# Designing a nanobody against an archaeal metallopeptidase domain

The target is a metallopeptidase domain-containing protein from Candidatus Woesearchaeota archaeon.

Target sequence: MEKRIIALARKAFHLFPHKIDEPKFKVLERDEFEDLLLKSPIIKHHKEDIDFSPALSCFKGDNVEVCFCPEIIRHFNEKDDFIIALALHELYHIWNRIMVNSEEEAIMSENLVHYELGKDFPEYAKLLY

Starting nanobody, numbered sequentially along the chain: QVQLQESGGGLVQPGGSLRLSCAASGLTISIYTMGWFRQAPGKEREFVAMILVLVGFTDYADSVKGRFTISRDNGKNTVYLQMDSLKPEDTAVYYCAALRARGFGLRSAARYNSWGQGTQVTVSS

Modelled complex:
Amino acid sequence: MEKRIIALARKAFHLFPHKIDEPKFKVLERDEFEDLLLKSPIIKHHKEDIDFSPALSCFKGDNVEVCFCPEIIRHFNEKDDFIIALALHELYHIWNRIMVNSEEEAIMSENLVHYELGKDFPEYAKLLY
Amino acid sequence: QVQLQESGGGLVQPGGSLRLSCAASGLTISIYTMGWFRQAPGKEREFVAMILVLVGFTDYADSVKGRFTISRDNGKNTVYLQMDSLKPEDTAVYYCAALRARGFGLRSAARYNSWGQGTQVTVSS
Repeated sequence: MEKRIIALARKAFHLFPHKIDEPKFKVLERDEFEDLLLKSPIIKHHKEDIDFSPALSCFKGDNVEVCFCPEIIRHFNEKDDFIIALALHELYHIWNRIMVNSEEEAIMSENLVHYELGKDFPEYAKLLY
Repeated sequence: QVQLQESGGGLVQPGGSLRLSCAASGLTISIYTMGWFRQAPGKEREFVAMILVLVGFTDYADSVKGRFTISRDNGKNTVYLQMDSLKPEDTAVYYCAALRARGFGLRSAARYNSWGQGTQVTVSS
């Protein structure tokens, strides 16, 4: 449900321990969500990862959006704690805001976020893996 | 071309220890998720352990937690599986695997893009 996902994402923002502007939280249908994923340096070369990527942070200049795909979330885990963990993971991407121009840089950025999430929120991090 | 080469398997008594190595070439392990999987005769490959090499985050199957330790040596481009308190149920071919992609579901063998040939571990009296 869209309202539930948005509410849990806002709860994750409230828990987040670093200073960032609150992003716009959105829910997208699978087709539109996949179009955004395919712009990623990782995903465009590894389309098999689409079903393992239930959320995405988008940077359009100073506009920051976090997008969720309910269809992919249902494949993974619909529990509240998973959705909170997923949102926290995206908030670490926003906080780090590493410019990613290659597949290698995208992988390194993801690993850094996993580390930071795991350090600050070890129980939430375990739910994502 | 990516190659993963396992070594260190063998025959050991119950309660014994082995250390498996996975030497990688054609990739730099520091930016990969590395995993160990195992397959007993007539069974599917099952997850044993994984490591996010860059940051050192690890996870384990419940059946091996507390007995097995995954680690890495970036200088040798190698990951290890220290296996202690071995049981007959641990008998299997052990495979090293590498996953470049990110996202979730890192316990699934289907996620991993590169595989070694396997090394036999036999725990028997």

Every structure and outcome here is a model's prediction, not an experimental measurement.

## 1. What happens with V55->F and F104->K?

In the nanobody, V55 of CDR2 rests against the target's N111 and Y115. F104 of CDR3 sits among target residues P54, F76, L86, H89 and L128, and its backbone hydrogen-bonds to that of target F52.

The result is a large predicted loss, with no reliable bound structure. Lysine probably fits poorly because it brings a charge into a mostly hydrophobic pocket.

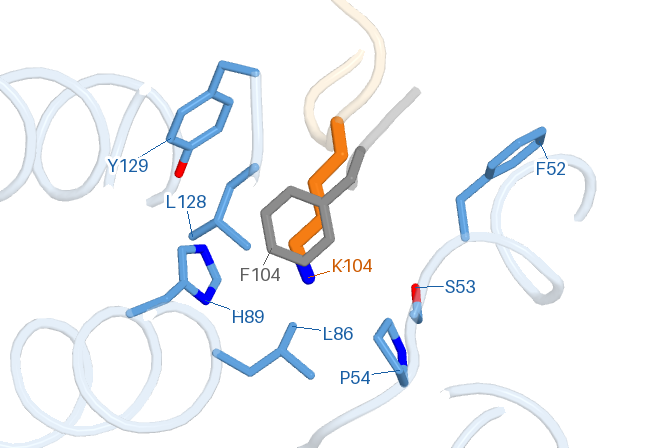
F104->K near target P54, L86 and H89, with the old side chain gray, the new one orange and target residues blue. Only one of the repeated predictions is pictured each time, with dashes for its possible hydrogen bonds; the description keeps to bonds found in a majority of the models.

## 2. How do V55->I and F104->W fare?

Both replacements enlarge hydrophobic side chains, one beside target Y115 and one in the pocket around target L86.

The modelled interaction gets weaker, and the nanobody's placement becomes uncertain. Tryptophan may be too bulky for the pocket, though isoleucine could contribute.

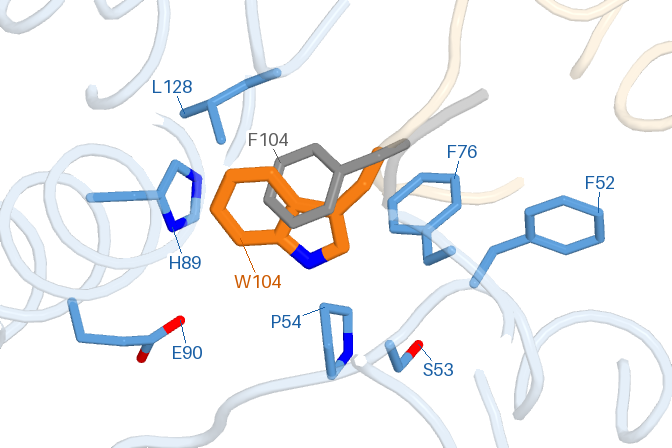
F104->W beside target P54, F76 and H89.

## 3. What do R102->F and R111->L do?

These CDR3 arginines have different partners. R102 lies against target I42 and E110, while R111 forms a salt bridge with target D49 and touches target F52.

Predicted affinity decreases, and no convincing complex emerges. Leucine cannot pair with D49, which is one plausible cause.

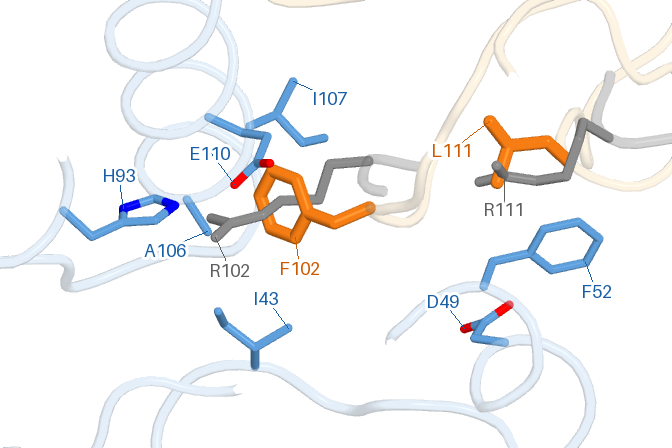
R102->F and R111->L with target D49, F52 and E110.

## 4. What about F104->G with R111->Y?

This variant removes the ring from the target's pocket and exchanges the arginine at target D49 for a neutral aromatic.

It is predicted to be severely damaging, and the binding geometry is unresolved. An empty pocket and a missing salt bridge could both be responsible.

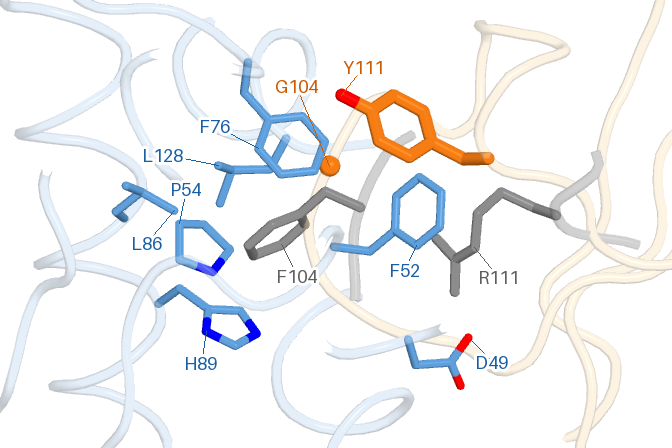
F104->G and R111->Y with target D49, F76 and L86.

## 5. What follows from V55->F and R100->Y?

V55 touches target N111 and Y115. R100, in CDR3, lies along target I107 and forms a salt bridge with target E103.

The pair is predicted to be tolerated, with no clear change, so the starting design stays. F55 adds target L112 to its neighbours, while Y100 loses the bridge and only grazes I107. Elsewhere, nanobody I31, Y32 and L106 gain contacts as L54 loses its own, so the effects may cancel. Tolerating F55 here also points to lysine as the main problem in variant 1.

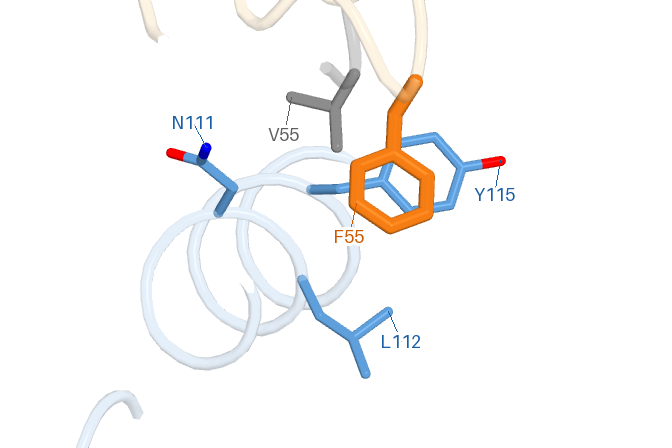
V55->F beside target N111, L112 and Y115.

## 6. Where do I31->N and R111->K lead?

I31, in CDR1, touches target E104, and R111 pairs with target D49.

The variant is inferior by the score and has no dependable binding position. Lysine keeps the charge but lacks arginine's flat, hydrogen-bonding tip, which may matter beside target D49 and F52. The polar asparagine is an equally possible cause.

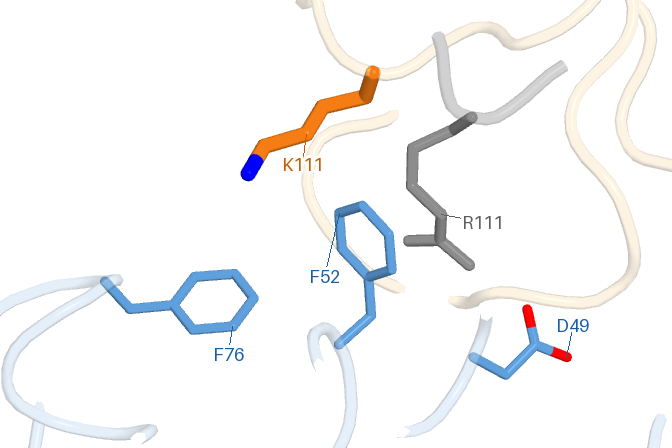
R111->K with target D49, F52 and F76.

## 7. How does CDR2 respond to L54->R and V55->A?

L54 covers M108 and N111 on a target helix, and V55 continues the contact toward target Y115.

The replacements bring a predicted loss, and the model cannot settle on a complex. Adding a charge and shortening its neighbour probably reduces hydrophobic cover on this helix.

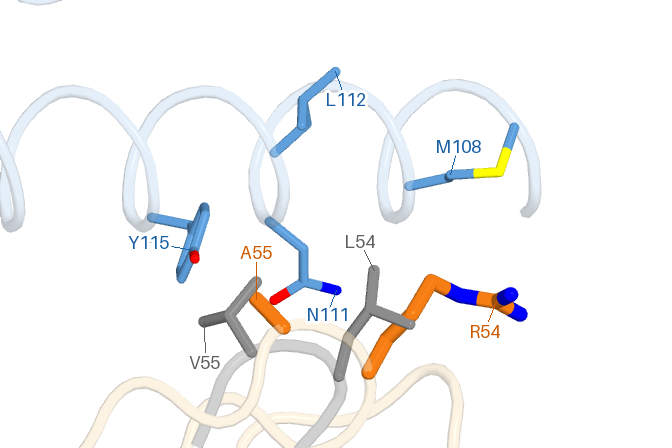
L54->R and V55->A with target M108, N111 and Y115.

## 8. What is the effect of F57->Y and F104->S?

F57, in CDR2, leans on the target's terminal Y129, while F104 occupies the pocket.

Predicted affinity decreases sharply, leaving no trustworthy arrangement. Adding a hydroxyl to F57 is a modest change, so suspicion falls on serine, which is small and polar where the pocket seems to favor a ring.

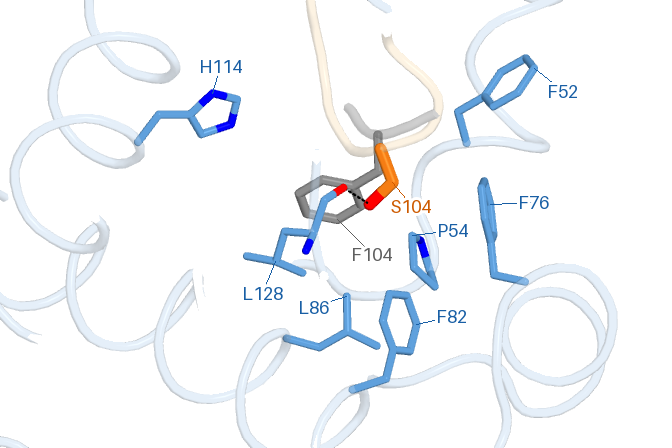
F104->S among target P54, F76 and L86.

## 9. What comes of L54->Y and R102->E?

L54 contacts target M108 and N111, and R102 contacts target I42 and E110.

The modelled interaction gets weaker, with no clear docking position. Glutamate may be repelled by the target's acidic D49, E103 and E110, although the bulkier tyrosine cannot be ruled out.

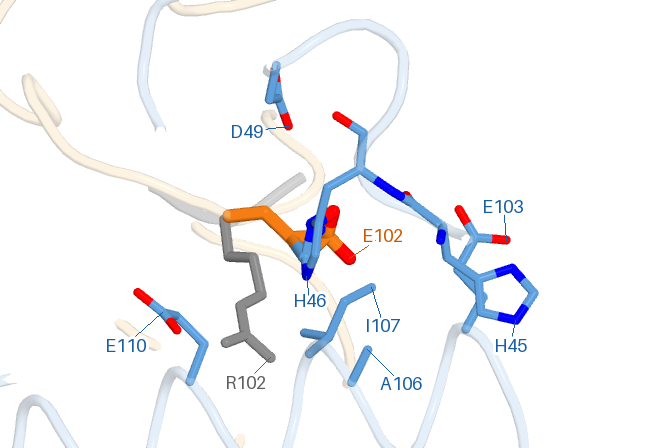
R102->E near target D49, E103 and E110.

## 10. How does CDR1 take S30->R and I31->N?

S30 has no consistent partner on the target, whereas I31 touches target E104.

This pair is predicted to be damaging, and the complex is poorly defined. An arginine might be expected to suit the nearby glutamate, but any such benefit fails to show alongside the loss of isoleucine.

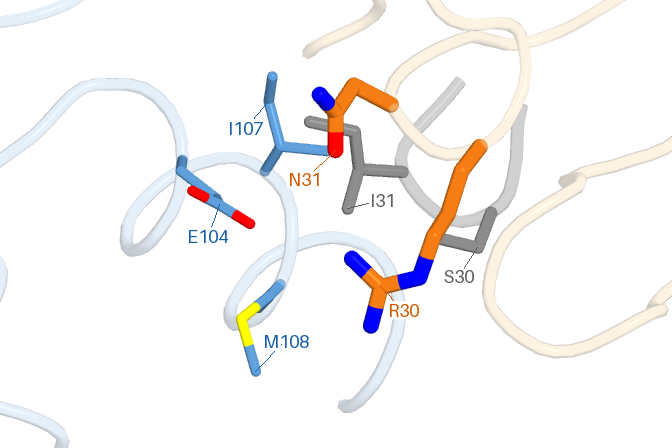
S30->R and I31->N near target E104, I107 and M108.

## 11. And I31->N together with L54->I?

The original side chains meet the same target helix, I31 at E104 and L54 at M108 and N111.

Predicted affinity decreases, and the binding mode is uncertain. I31->N has now lost with three different partners, suggesting that asparagine suits this spot poorly. Isoleucine's different branching at 54 may also matter.

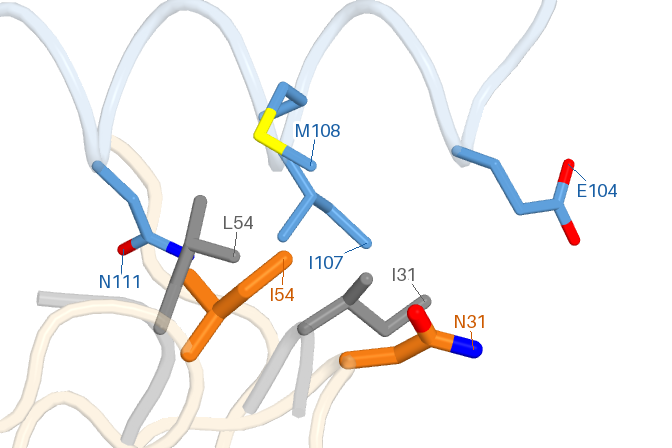
I31->N and L54->I with target E104, M108 and N111.

## 12. What results from L54->E and R100->Y?

L54 lies on target M108 and N111, and R100 bridges to target E103.

The outcome is a predicted loss without a credible bound structure. Because Y100 is tolerated in variant 5, the likelier cause is glutamate, which places a charge against the hydrophobic M108.

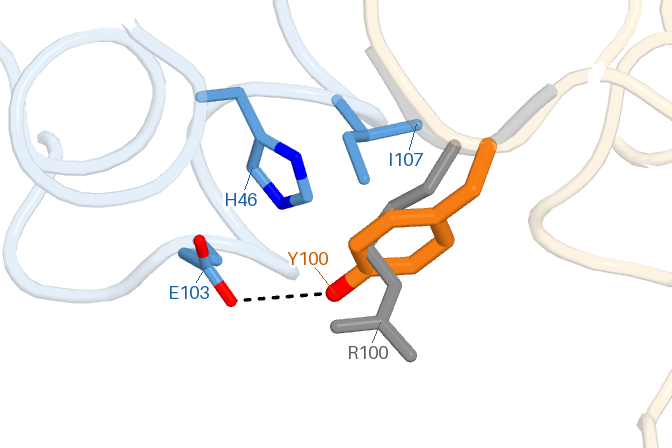
R100->Y near target H46, E103 and I107.

## 13. What changes with L52->N and G103->N?

The nanobody's L52, in CDR2, rests on target H114. Its G103, in CDR3, only brushes target F52 and H114.

Predicted affinity is essentially unchanged, and the variant is not kept. N52 hydrogen-bonds to target N111 and H114. N103 bonds to N111 and the backbone of target E110, and touches target Y129. Meanwhile, nanobody L54 leaves target M108, and F57 shifts from Y129 to H114. The new hydrogen bonds may merely repay the cost of taking polar groups out of water.

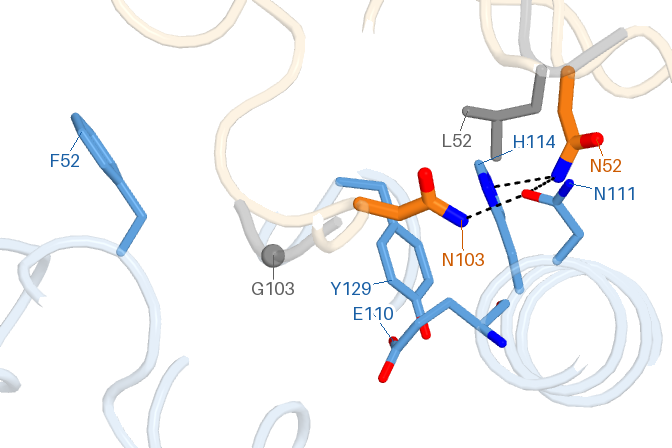
L52->N and G103->N with target E110, N111 and H114.

## 14. How do R100->S and L106->P play out?

R100 meets target E103 and I107, while L106, also in CDR3, makes only glancing contact with target Y129.

The modelled interaction gets much weaker, and no firm placement is found. Variant 5 loses the same salt bridge with no net cost, so proline may be the larger problem, restricting the backbone close to F104.

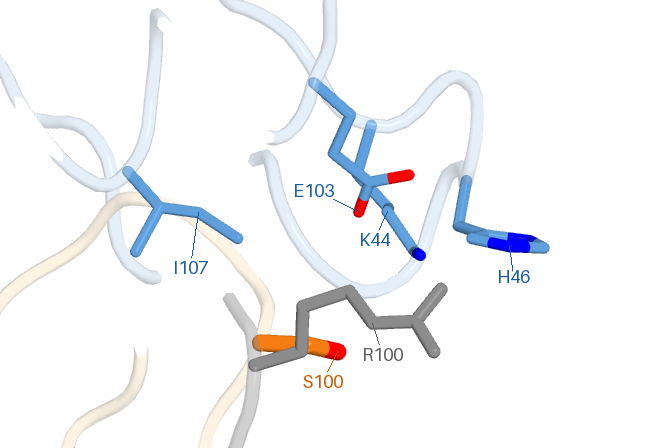
R100->S near target H46, E103 and I107.

## 15. What happens with R102->F and L106->F?

R102 touches target I42 and E110, and L106 scarcely reaches target Y129.

The combination is predicted to be advantageous and becomes the best design so far. F102 keeps its neighbours and adds target I43, while F106 lies against target H114 and Y129. Nanobody D59 also reaches Y129, and R100 gains a hydrogen bond to target H46 and a salt bridge to target D49.

The ring at 106 plausibly fills space that leucine left open, though neither replacement is tested alone. F102's presence here makes R111->L the likelier source of the loss in variant 3.

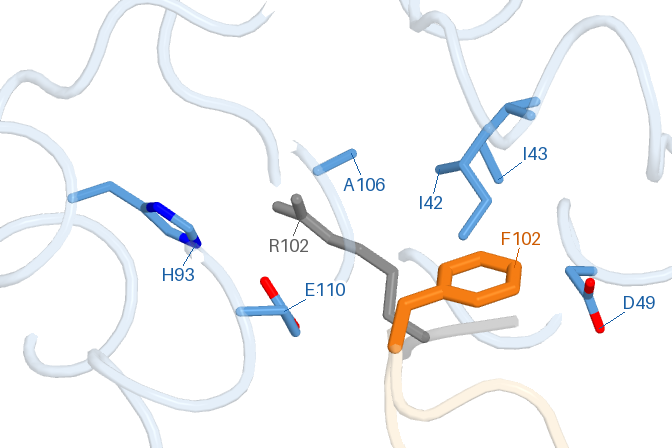
R102->F with target I42, I43 and E110.

## 16. What do A101->L and F102->W bring?

In the design carrying F102 and F106, A101 sits at the edge of contact with target I107, E110 and N111. F102 meets target I42, I43 and E110.

Predicted affinity increases, making this the best design so far. L101 settles against target E110, N111 and H114, and W102 touches target I42 and D49. In CDR2, M50 and L52 now reach target Y129 as F57 moves to target Y115. Nanobody K65 is no longer close to the like-charged target K126, though G103 loses a backbone hydrogen bond to E110.

Leucine probably fills a gap along the helix, but the credit cannot be divided.

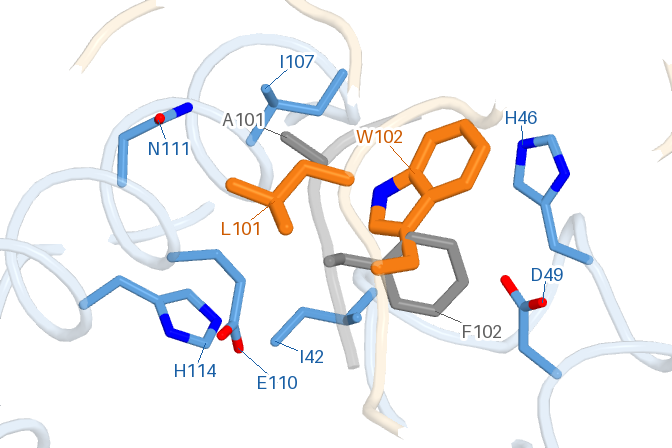
A101->L and F102->W with target I42, D49, N111 and H114.

## 17. Where do L54->M and W102->R take the design?

With L101 and F106 in place, L54 still contacts target M108 and N111, and W102 lies by target I42 and D49.

The variant is superior by the score and becomes the best design so far. M54 has the same partners as leucine, so its contacts reveal no advantage. R102 touches I42, hydrogen-bonds to target H46 and forms salt bridges with target D49 and E103.

The starting arginine lacked those bonds. The reshaped loop may now aim it at the acidic patch, although methionine could share in the gain.

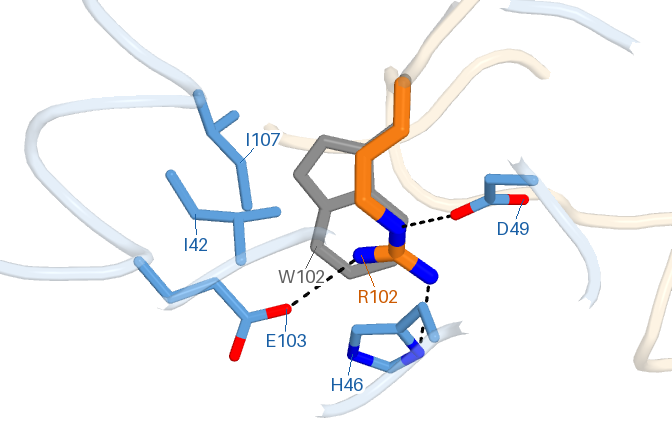
W102->R with target H46, D49 and E103.

## 18. What about F106->H and R111->Y?

In the best design so far, F106 lies against target H114 and Y129, and R111 still meets target D49 and F52.

A large predicted loss follows, with no reliable complex, and both replacements are dropped. Histidine is smaller and more polar than phenylalanine, and tyrosine cannot form the salt bridge. Either could explain the result.

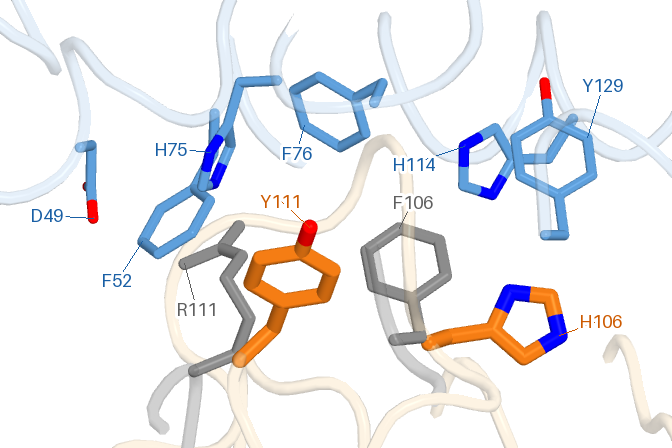
F106->H and R111->Y with target D49, F52, H114 and Y129.

## What does this target want from a binder?

Variant 17 is the best overall, with a confidently modelled interface and a large predicted gain over the start. It carries L54->M, A101->L and L106->F, with position 102 back at arginine.

Final sequence: QVQLQESGGGLVQPGGSLRLSCAASGLTISIYTMGWFRQAPGKEREFVAMILVMVGFTDYADSVKGRFTISRDNGKNTVYLQMDSLKPEDTAVYYCAALRLRGFGFRSAARYNSWGQGTQVTVSS

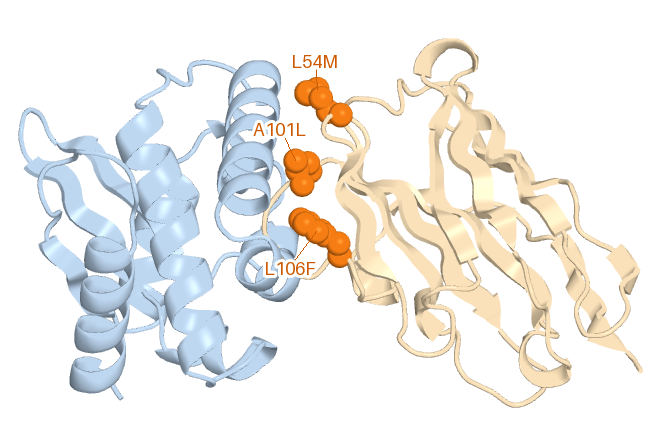
The whole final complex, with the target pale blue, the nanobody pale orange and side chains that differ from the start as orange spheres.

The predictions favor an interface led by CDR3. F104 fills the pocket around target P54, F76, L86, H89 and L128, while the backbones of F104 and G105 hydrogen-bond to target F52 and L128, respectively. Every variant replacing F104 fares worse, whether the newcomer is smaller, larger or charged.

Around this anchor, the models prefer substantial hydrophobic side chains: leucine at 101 against target N111 and H114, and phenylalanine at 106 against target H114 and Y129. CDR2 extends that cover, with M54, V55 and F57 along the helix from target M108 to G118, and M50 and L52 on Y129.

The target's acidic D49 and E103 favor arginines at 100, 102 and 111. Positions 100 and 102 can accept aromatics in some combinations, whereas every variant replacing R111 brings a predicted loss.

The predictions argue against a charge at 54, glutamate at 102, proline at 106 and asparagine at 31, and extra hydrogen bonds from 52 and 103 bring no net gain. Since all replacements come in pairs, these preferences remain inferences, best supported where a pattern repeats.